Refining a nanobody against a four-helix bundle copper-binding protein

The target is a four-helix bundle copper-binding protein from Haloarcula: MSQPLTDAAHLSERERECLELCRHAVEVCEWCADECAGLDGMTECVRHCRDVTDVASLHCKLLARGSAHREALAGLCATVCRQCAEECRQHDHDHCRACAEVLSECAEACESMVK

The starting nanobody, numbered sequentially along its chain: QVQLVESGGGLVQAGGSLRLSCAASGSVRLLKRAGWYRQAPGKERELVAAITTGGSTEYADSVKGRFTISRDNAKNTVYLQMNSLKPEDTAVYYCNFGYTRRLVVTEGSVDYWGKGTPVTVSS

Computed backbone of the complex, before any changes:
Amino acid sequence: MSQPLTDAAHLSERERECLELCRHAVEVCEWCADECAGLDGMTECVRHCRDVTDVASLHCKLLARGSAHREALAGLCATVCRQCAEECRQHDHDHCRACAEVLSECAEACESMVK
Amino acid sequence: QVQLVESGGGLVQAGGSLRLSCAASGSVRLLKRAGWYRQAPGKERELVAAITTGGSTEYADSVKGRFTISRDNAKNTVYLQMNSLKPEDTAVYYCNFGYTRRLVVTEGSVDYWGKGTPVTVSS
């Protein structure tokens, strides 16, 4: 009975968790990319972080407005988060290891959104 | 760069209460998880309680009902209210902050640890 308001205006618990993790992923990837500036050999890490910030930011927008495309984008978001986490794990910097941890959490939440 | 300052430990009789606090300063904006661990002589460090910025909590079974974790997000400070203390609670208590929202700290995690505050519970 109240389904349209709940579905359109209010996120499910799973969607809310995913939104919060994606917001966090954006912030951590921006931090990680900034810390990588001035370090040799970090170009790929920065490129992956930028992809995550773009895709996760869009995912947050689609979740917030209940877009019909939010599940498809969740799939891409999980993919870019996992790829960035794998790249970050190749580097022994605290910001890279922290970023990889946060992105793994985000990827798991995004994967739970995809059937 | 994150610095942690713990306070509130000390000597207390069994059945008594203590309140620990731990304030984080520095580059704290991205920290999401906070918690308390303890280490008794000859034992491994163990989780006591953890809390996220969103308020989710976890407690060790041995302290459920007696200890309460809370946090003040604006001050980046985490608290542990310890009631009904037992001699078995005697340990050095360490605060911890981390970047993930999951409450489990895994090997290799990037976390910050306090220097520890001793708590002694006498009979």

All structures and binding changes here are computational predictions, not experimental observations.

The first mutant is Leu30Phe, in the nanobody's CDR1, where leucine packs against the target's Glu27, Val28 and Trp31. It is predicted to bind much worse than the starting design. No reliable pose emerges, but a rigid ring may fit this helical surface poorly.

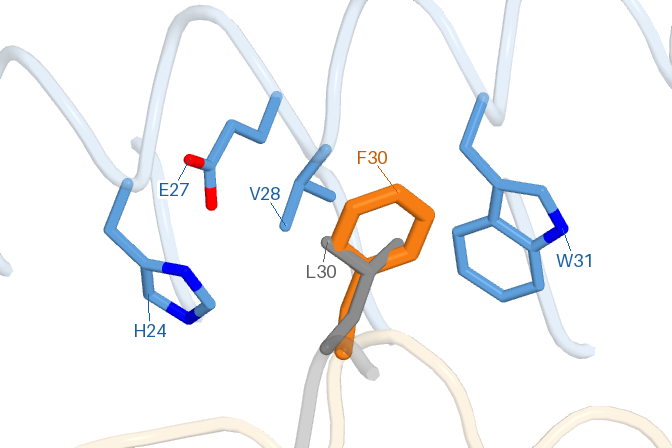
Leu30Phe beside the target's Glu27, Val28 and Trp31, with the old side chain gray, the new one orange and target residues blue. The close-ups each come from a single predicted structure, whose polar contacts are dashed; only those that persist from model to model count as bonds in the text.

Leu30Ile offers the same three target residues an isomer of leucine. Predicted binding is far weaker, and the placement is uncertain. Since isoleucine is similarly hydrophobic but branches nearer the backbone, shape probably matters here.

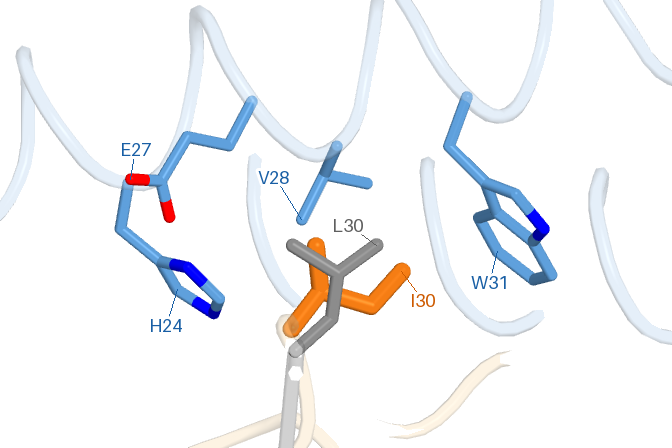
Leu30Ile with the target's His24, Glu27, Val28 and Trp31.

In CDR3, Thr100His replaces a threonine lying against the target's Glu101 and Val102. This mutant is a much poorer predicted binder. Its pose is unresolved, though I suspect there is too little room for an imidazole.

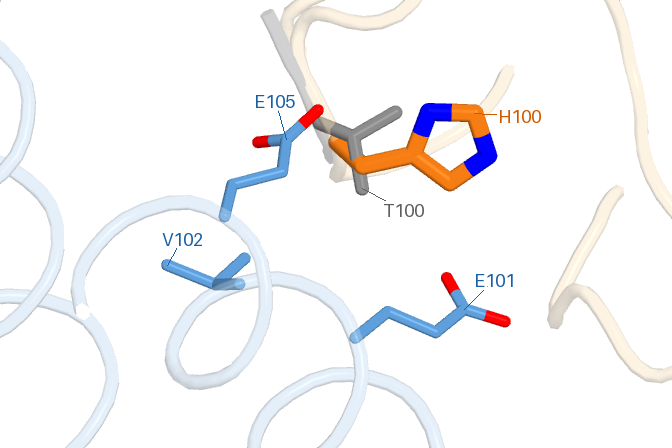
Thr100His near the target's Glu101, Val102 and Glu105.

Tyr99Leu changes the neighboring CDR3 residue, which packs on the target's Trp31 and Ala98 and hydrogen-bonds through its backbone to His24. The swap is predicted to impair binding severely. The complex cannot be modelled with confidence; perhaps leucine lacks the ring's reach and flat face.

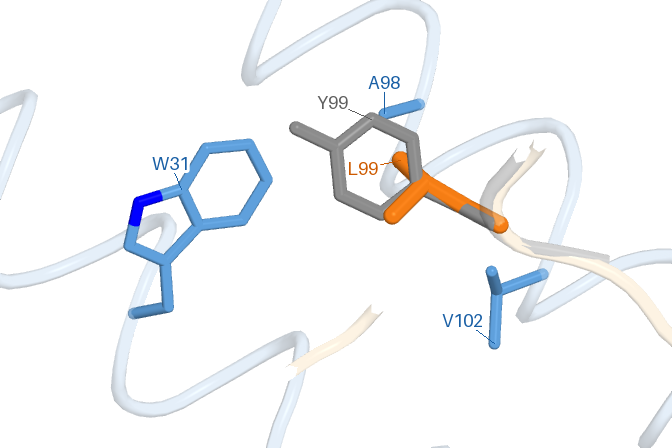
Tyr99Leu with the target's Trp31, Ala98 and Val102.

Gly108Thr adds a side chain where CDR3 only grazes the target's Arg97 and Glu101. Predicted binding is essentially unchanged. Threonine merely brushes Glu101, apparently offering little, and the glycine stays.

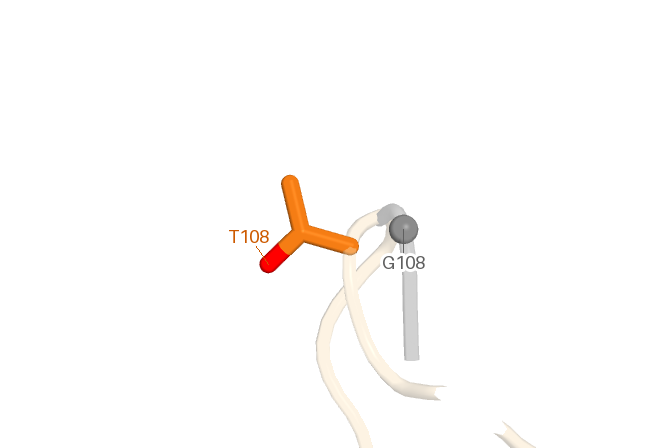
Gly108Thr, with no target residue close enough to draw.

Tyr99Met puts a flexible chain in place of the ring against the target's Trp31 and Ala98. The modelled interaction gets weaker, though less drastically than with leucine. There is no trustworthy pose, but methionine's length may partly substitute for the ring.

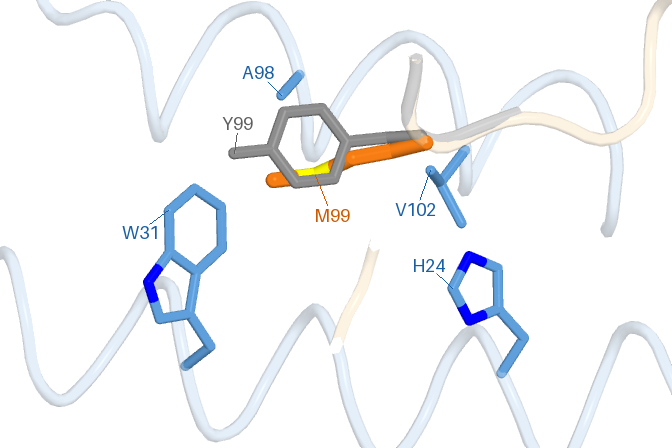
Tyr99Met among the target's His24, Trp31, Ala98 and Val102.

Tyr99Ser trades that same ring for a small polar group. It is predicted to bind far worse, again without a settled placement. All three replacements could still make the backbone bond to the target's His24, so the aromatic packing is probably what they lack.

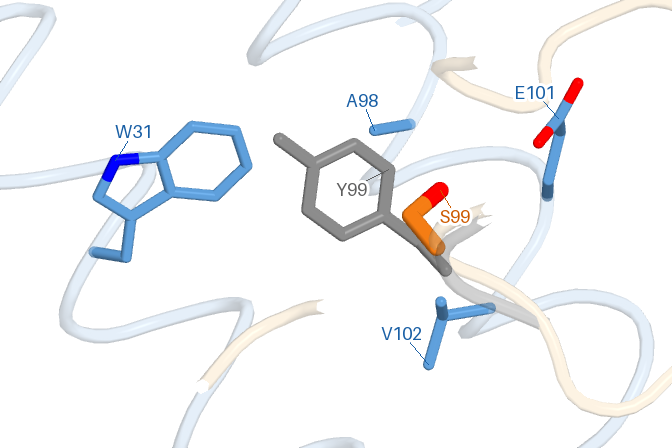
Tyr99Ser, laid onto the earlier design's pose, with the target's Trp31, Ala98, Glu101 and Val102.

Leu30Lys brings a positive charge to where leucine meets the target's Glu27, Val28 and Trp31. Predicted binding is much weaker. With the pose undetermined, I can only infer that any attraction to Glu27 fails to repay the loss of leucine's hydrophobic fit.

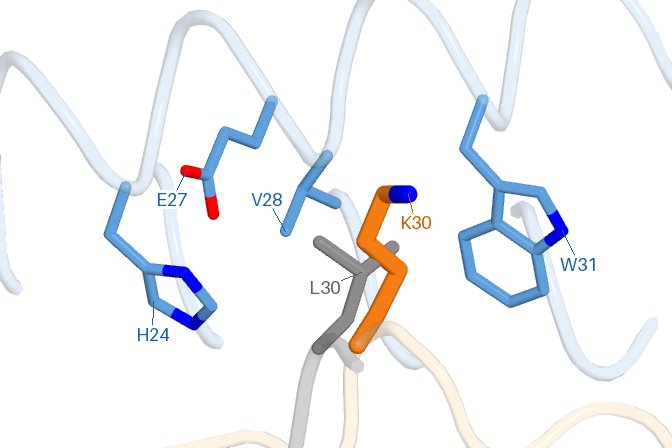
Leu30Lys facing the target's His24, Glu27, Val28 and Trp31.

Thr53Ile alters a CDR2 residue with no consistent target contact. The mutant is a poorer predicted binder. It has no dependable pose, and the contacts do not explain the loss.

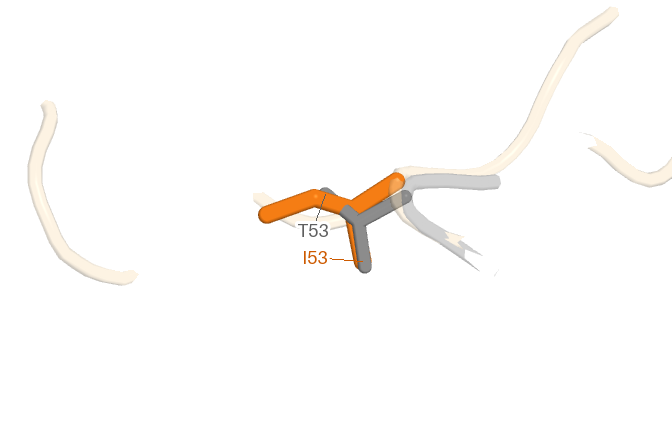
Thr53Ile, with no target residue within drawing range.

Arg102Phe replaces a CDR3 arginine that forms a salt bridge with the target's Glu108 and meets Glu105 through both packing and a backbone hydrogen bond. This is predicted to impair binding. Phenylalanine keeps only the packing, and a neutral ring is probably a poor partner for two carboxylates.

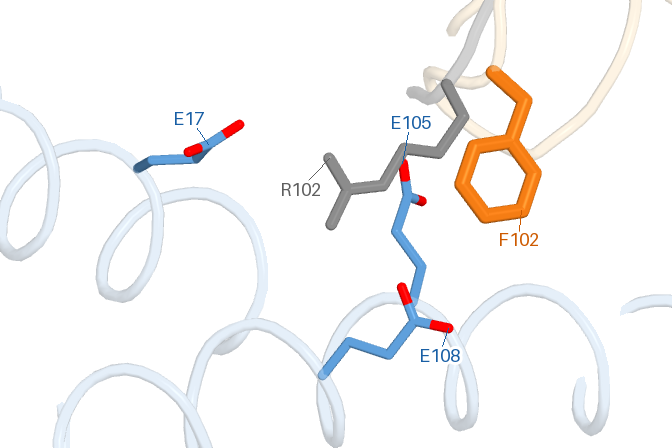
Arg102Phe with the target's Glu17, Glu105 and Glu108.

The next mutant combines Gly54Phe in CDR2 with Arg101Leu, Arg102Lys and Asp111Gly in CDR3. Gly54 and Asp111 have no steady target contacts. Arg101 forms salt bridges with the target's Glu17 and Glu20, packs on Glu20 and Leu21, and makes a backbone hydrogen bond to Glu105, while Arg102 engages Glu105 and Glu108. The combination is predicted to bind better and becomes the best design so far.

Phe54 now packs on the target's Glu20, and Leu101 on Leu21. Leu101 and Lys102 keep the backbone bonds to Glu105, although the arginines' salt bridges are gone, and Gly111 makes no steady contact. Elsewhere, the nanobody's Lys32 gains a salt bridge to the target's Glu27, and its Val110 shifts packing from the target's Asp94 to Glu101. Added hydrophobic contact and one less negative charge could both suit this acidic face, but no single swap can take the credit.

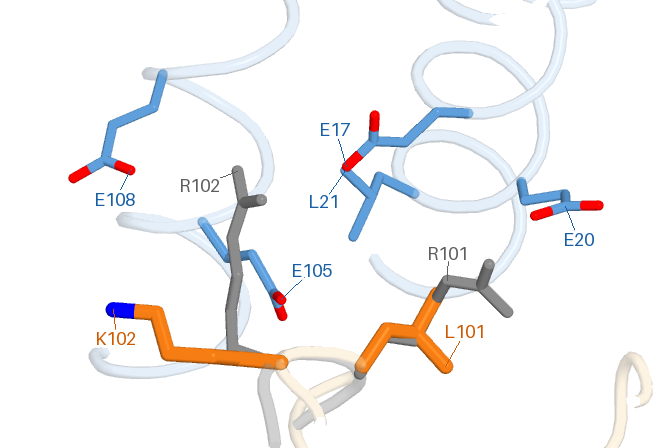
Arg101Leu and Arg102Lys with the target's Glu17, Glu20, Leu21, Glu105 and Glu108.

On this background, Leu30Asn puts an amide in place of the leucine touching the target's Glu27, Val28 and Trp31. The modelled interaction gets weaker. Asparagine retains only Val28, and is probably too short and polar to cover the patch.

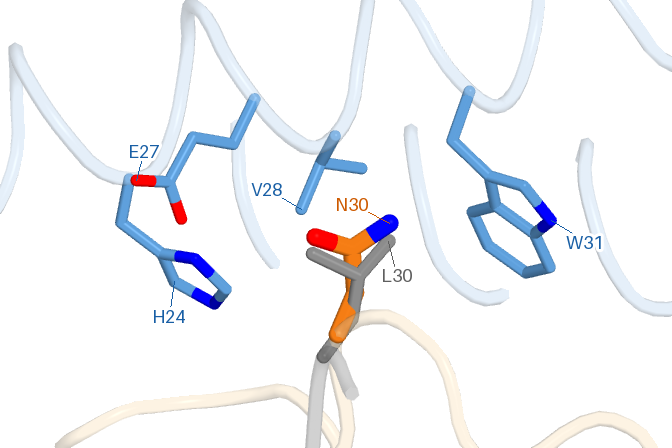
Leu30Asn beside the target's His24, Glu27, Val28 and Trp31.

Leu30Tyr presents a phenol ring to those same residues. It is predicted to bind worse than the best design so far. Tyrosine reaches the target's Glu27 and Trp31 but misses Val28, while the nanobody's Ser109 gains a hydrogen bond to the target's Glu101. Leucine's advantage seems to lie in fitting all three at once.

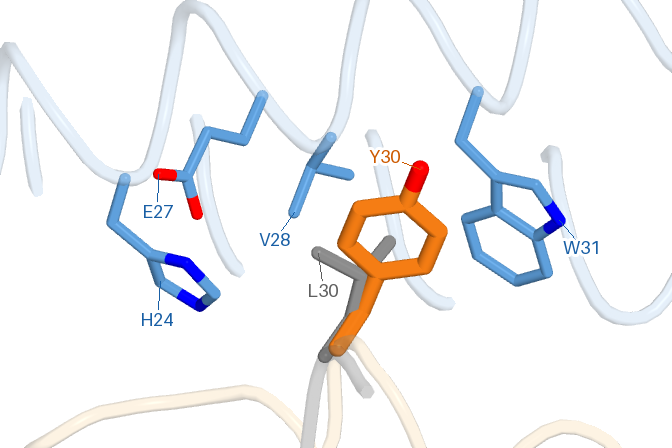
Leu30Tyr against the target's His24, Glu27, Val28 and Trp31.

Ser56Arg lengthens a CDR2 residue that has no steady hold on the target. Predicted binding is stronger, and the swap is carried forward. Arginine forms salt bridges with the target's Glu13 and Glu20 and packs on Glu17, so a long cation likely suits this row of acids, left without a partner by Arg101Leu. The nanobody's Leu101 also gains packing on the target's Glu20 and His24, as does its Thr100 on Glu105.

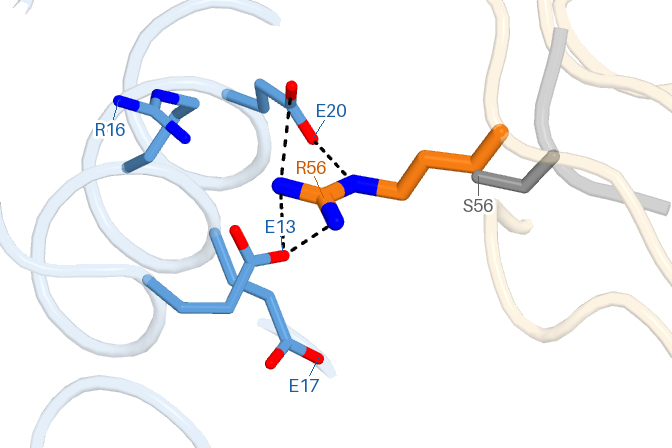
Ser56Arg with the target's Glu13, Arg16, Glu17 and Glu20.

Thr100Gly removes the CDR3 side chain now resting on the target's Glu101 and Glu105. This is predicted to improve binding, giving a new best design so far. Glycine makes only glancing contact with those residues and Val102. The nanobody's Arg33 gains a salt bridge to the target's Glu101, while Val110 stops packing on that glutamate. Taken with the histidine result, this suggests a cramped spot where removing bulk lets a charge pair form.

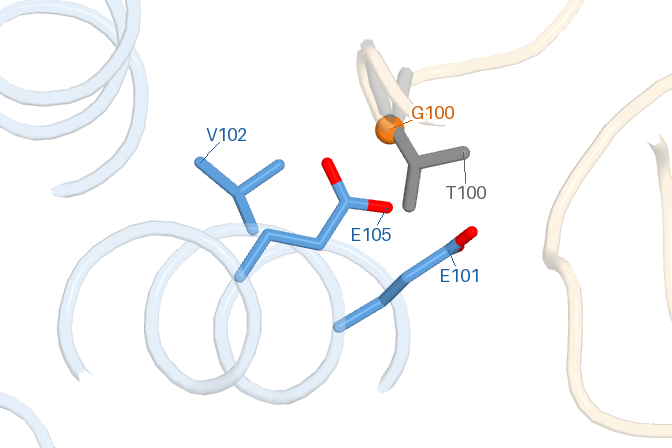
Thr100Gly near the target's Glu101, Val102 and Glu105.

Phe54Leu exchanges the CDR2 ring lying on the target's Glu20 for an aliphatic chain. The result is a poorer predicted binder. Leucine still touches Glu20, but the nanobody's Leu30 loses the target's Glu27. The broader ring may seat the nanobody better, though the contacts explain this only partly.

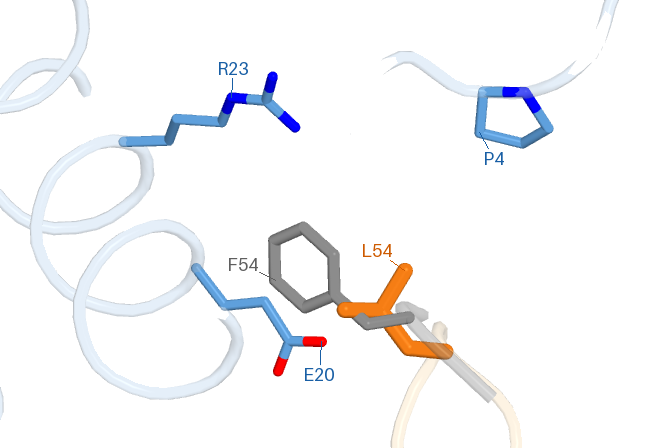
Phe54Leu with the target's Pro4, Glu20 and Arg23.

Val110Asp changes a CDR3 residue that packs on the target's Arg97 and Ala98 and bonds through its backbone to Glu101. The modelled interaction gets far weaker. Aspartate loses those contacts and sits close to Glu101, so repulsion probably compounds the lost packing. New hydrogen bonds, from the nanobody's Gly100 backbone to the target's Glu101 and from its Tyr112 to the target's Asp94, do not compensate.

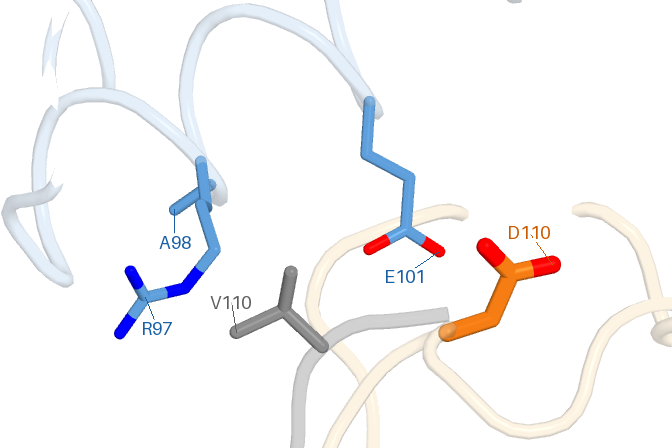
Val110Asp beside the target's Arg97, Ala98 and Glu101.

Leu101Ala trims the CDR3 leucine that covers the target's Glu20, Leu21 and His24 and makes a backbone bond to Glu105. It is predicted to bind much worse. Only the backbone bond survives, and the nanobody's Arg56 also loses the target's Glu13 and Glu17. Leucine probably both fills this surface and steadies the neighboring salt bridges.

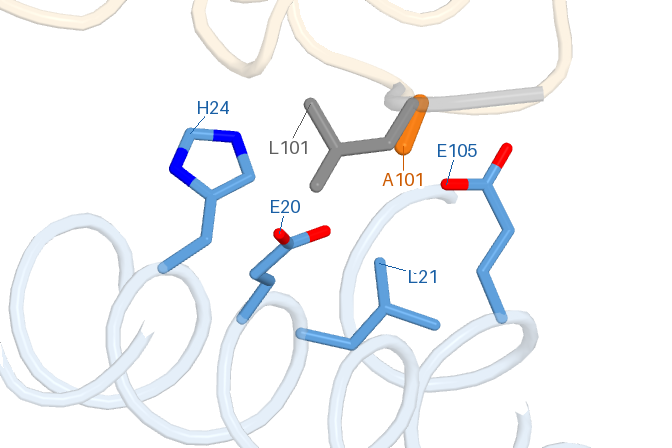
Leu101Ala with the target's Glu20, Leu21, His24 and Glu105.

The best design overall carries Gly54Phe, Ser56Arg, Thr100Gly, Arg101Leu, Arg102Lys and Asp111Gly. It has a confidently modelled interface and is predicted to bind far better than the starting nanobody: QVQLVESGGGLVQAGGSLRLSCAASGSVRLLKRAGWYRQAPGKERELVAAITTFGRTEYADSVKGRFTISRDNAKNTVYLQMNSLKPEDTAVYYCNFGYGLKLVVTEGSVGYWGKGTPVTVSS

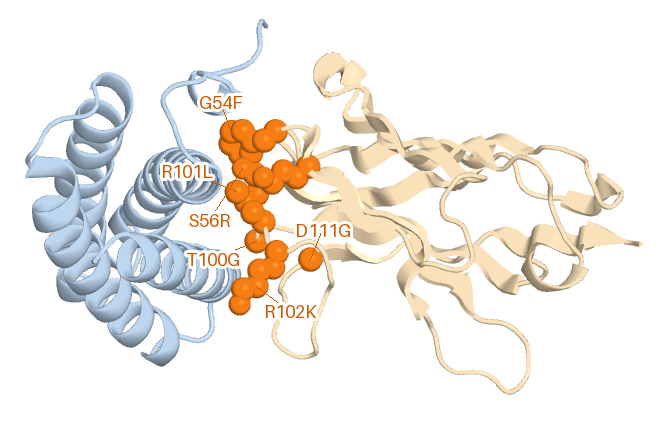
The final complex, with the target pale blue, the nanobody pale orange and side chains that differ from the start as orange spheres.

On this acidic helical face, the predictions favor closely fitted nonpolar side chains. The nanobody's Leu30 suits the target's Glu27, Val28 and Trp31; its aromatic Tyr99 suits Trp31 and Ala98; its Leu101 covers Glu20, Leu21 and His24; its Val110 rests on Arg97 and Ala98; and its Phe54 lies on Glu20.

Around these they favor long cations. In the final model, the nanobody's Arg56 pairs with the target's Glu13, Glu17 and Glu20, its Lys32 with Glu27, its Arg33 with Glu101, and its Lys102 with Glu108. The CDR3 backbone hydrogen-bonds to the target's His24, Glu101 and Glu105, and glycine is preferred at nanobody position 100. The predictions argue against adding bulk there, reshaping Leu30, removing the ring at 54 or 99, shrinking Leu101, making position 102 aromatic, or placing an acid at 110 beside the target's Glu101.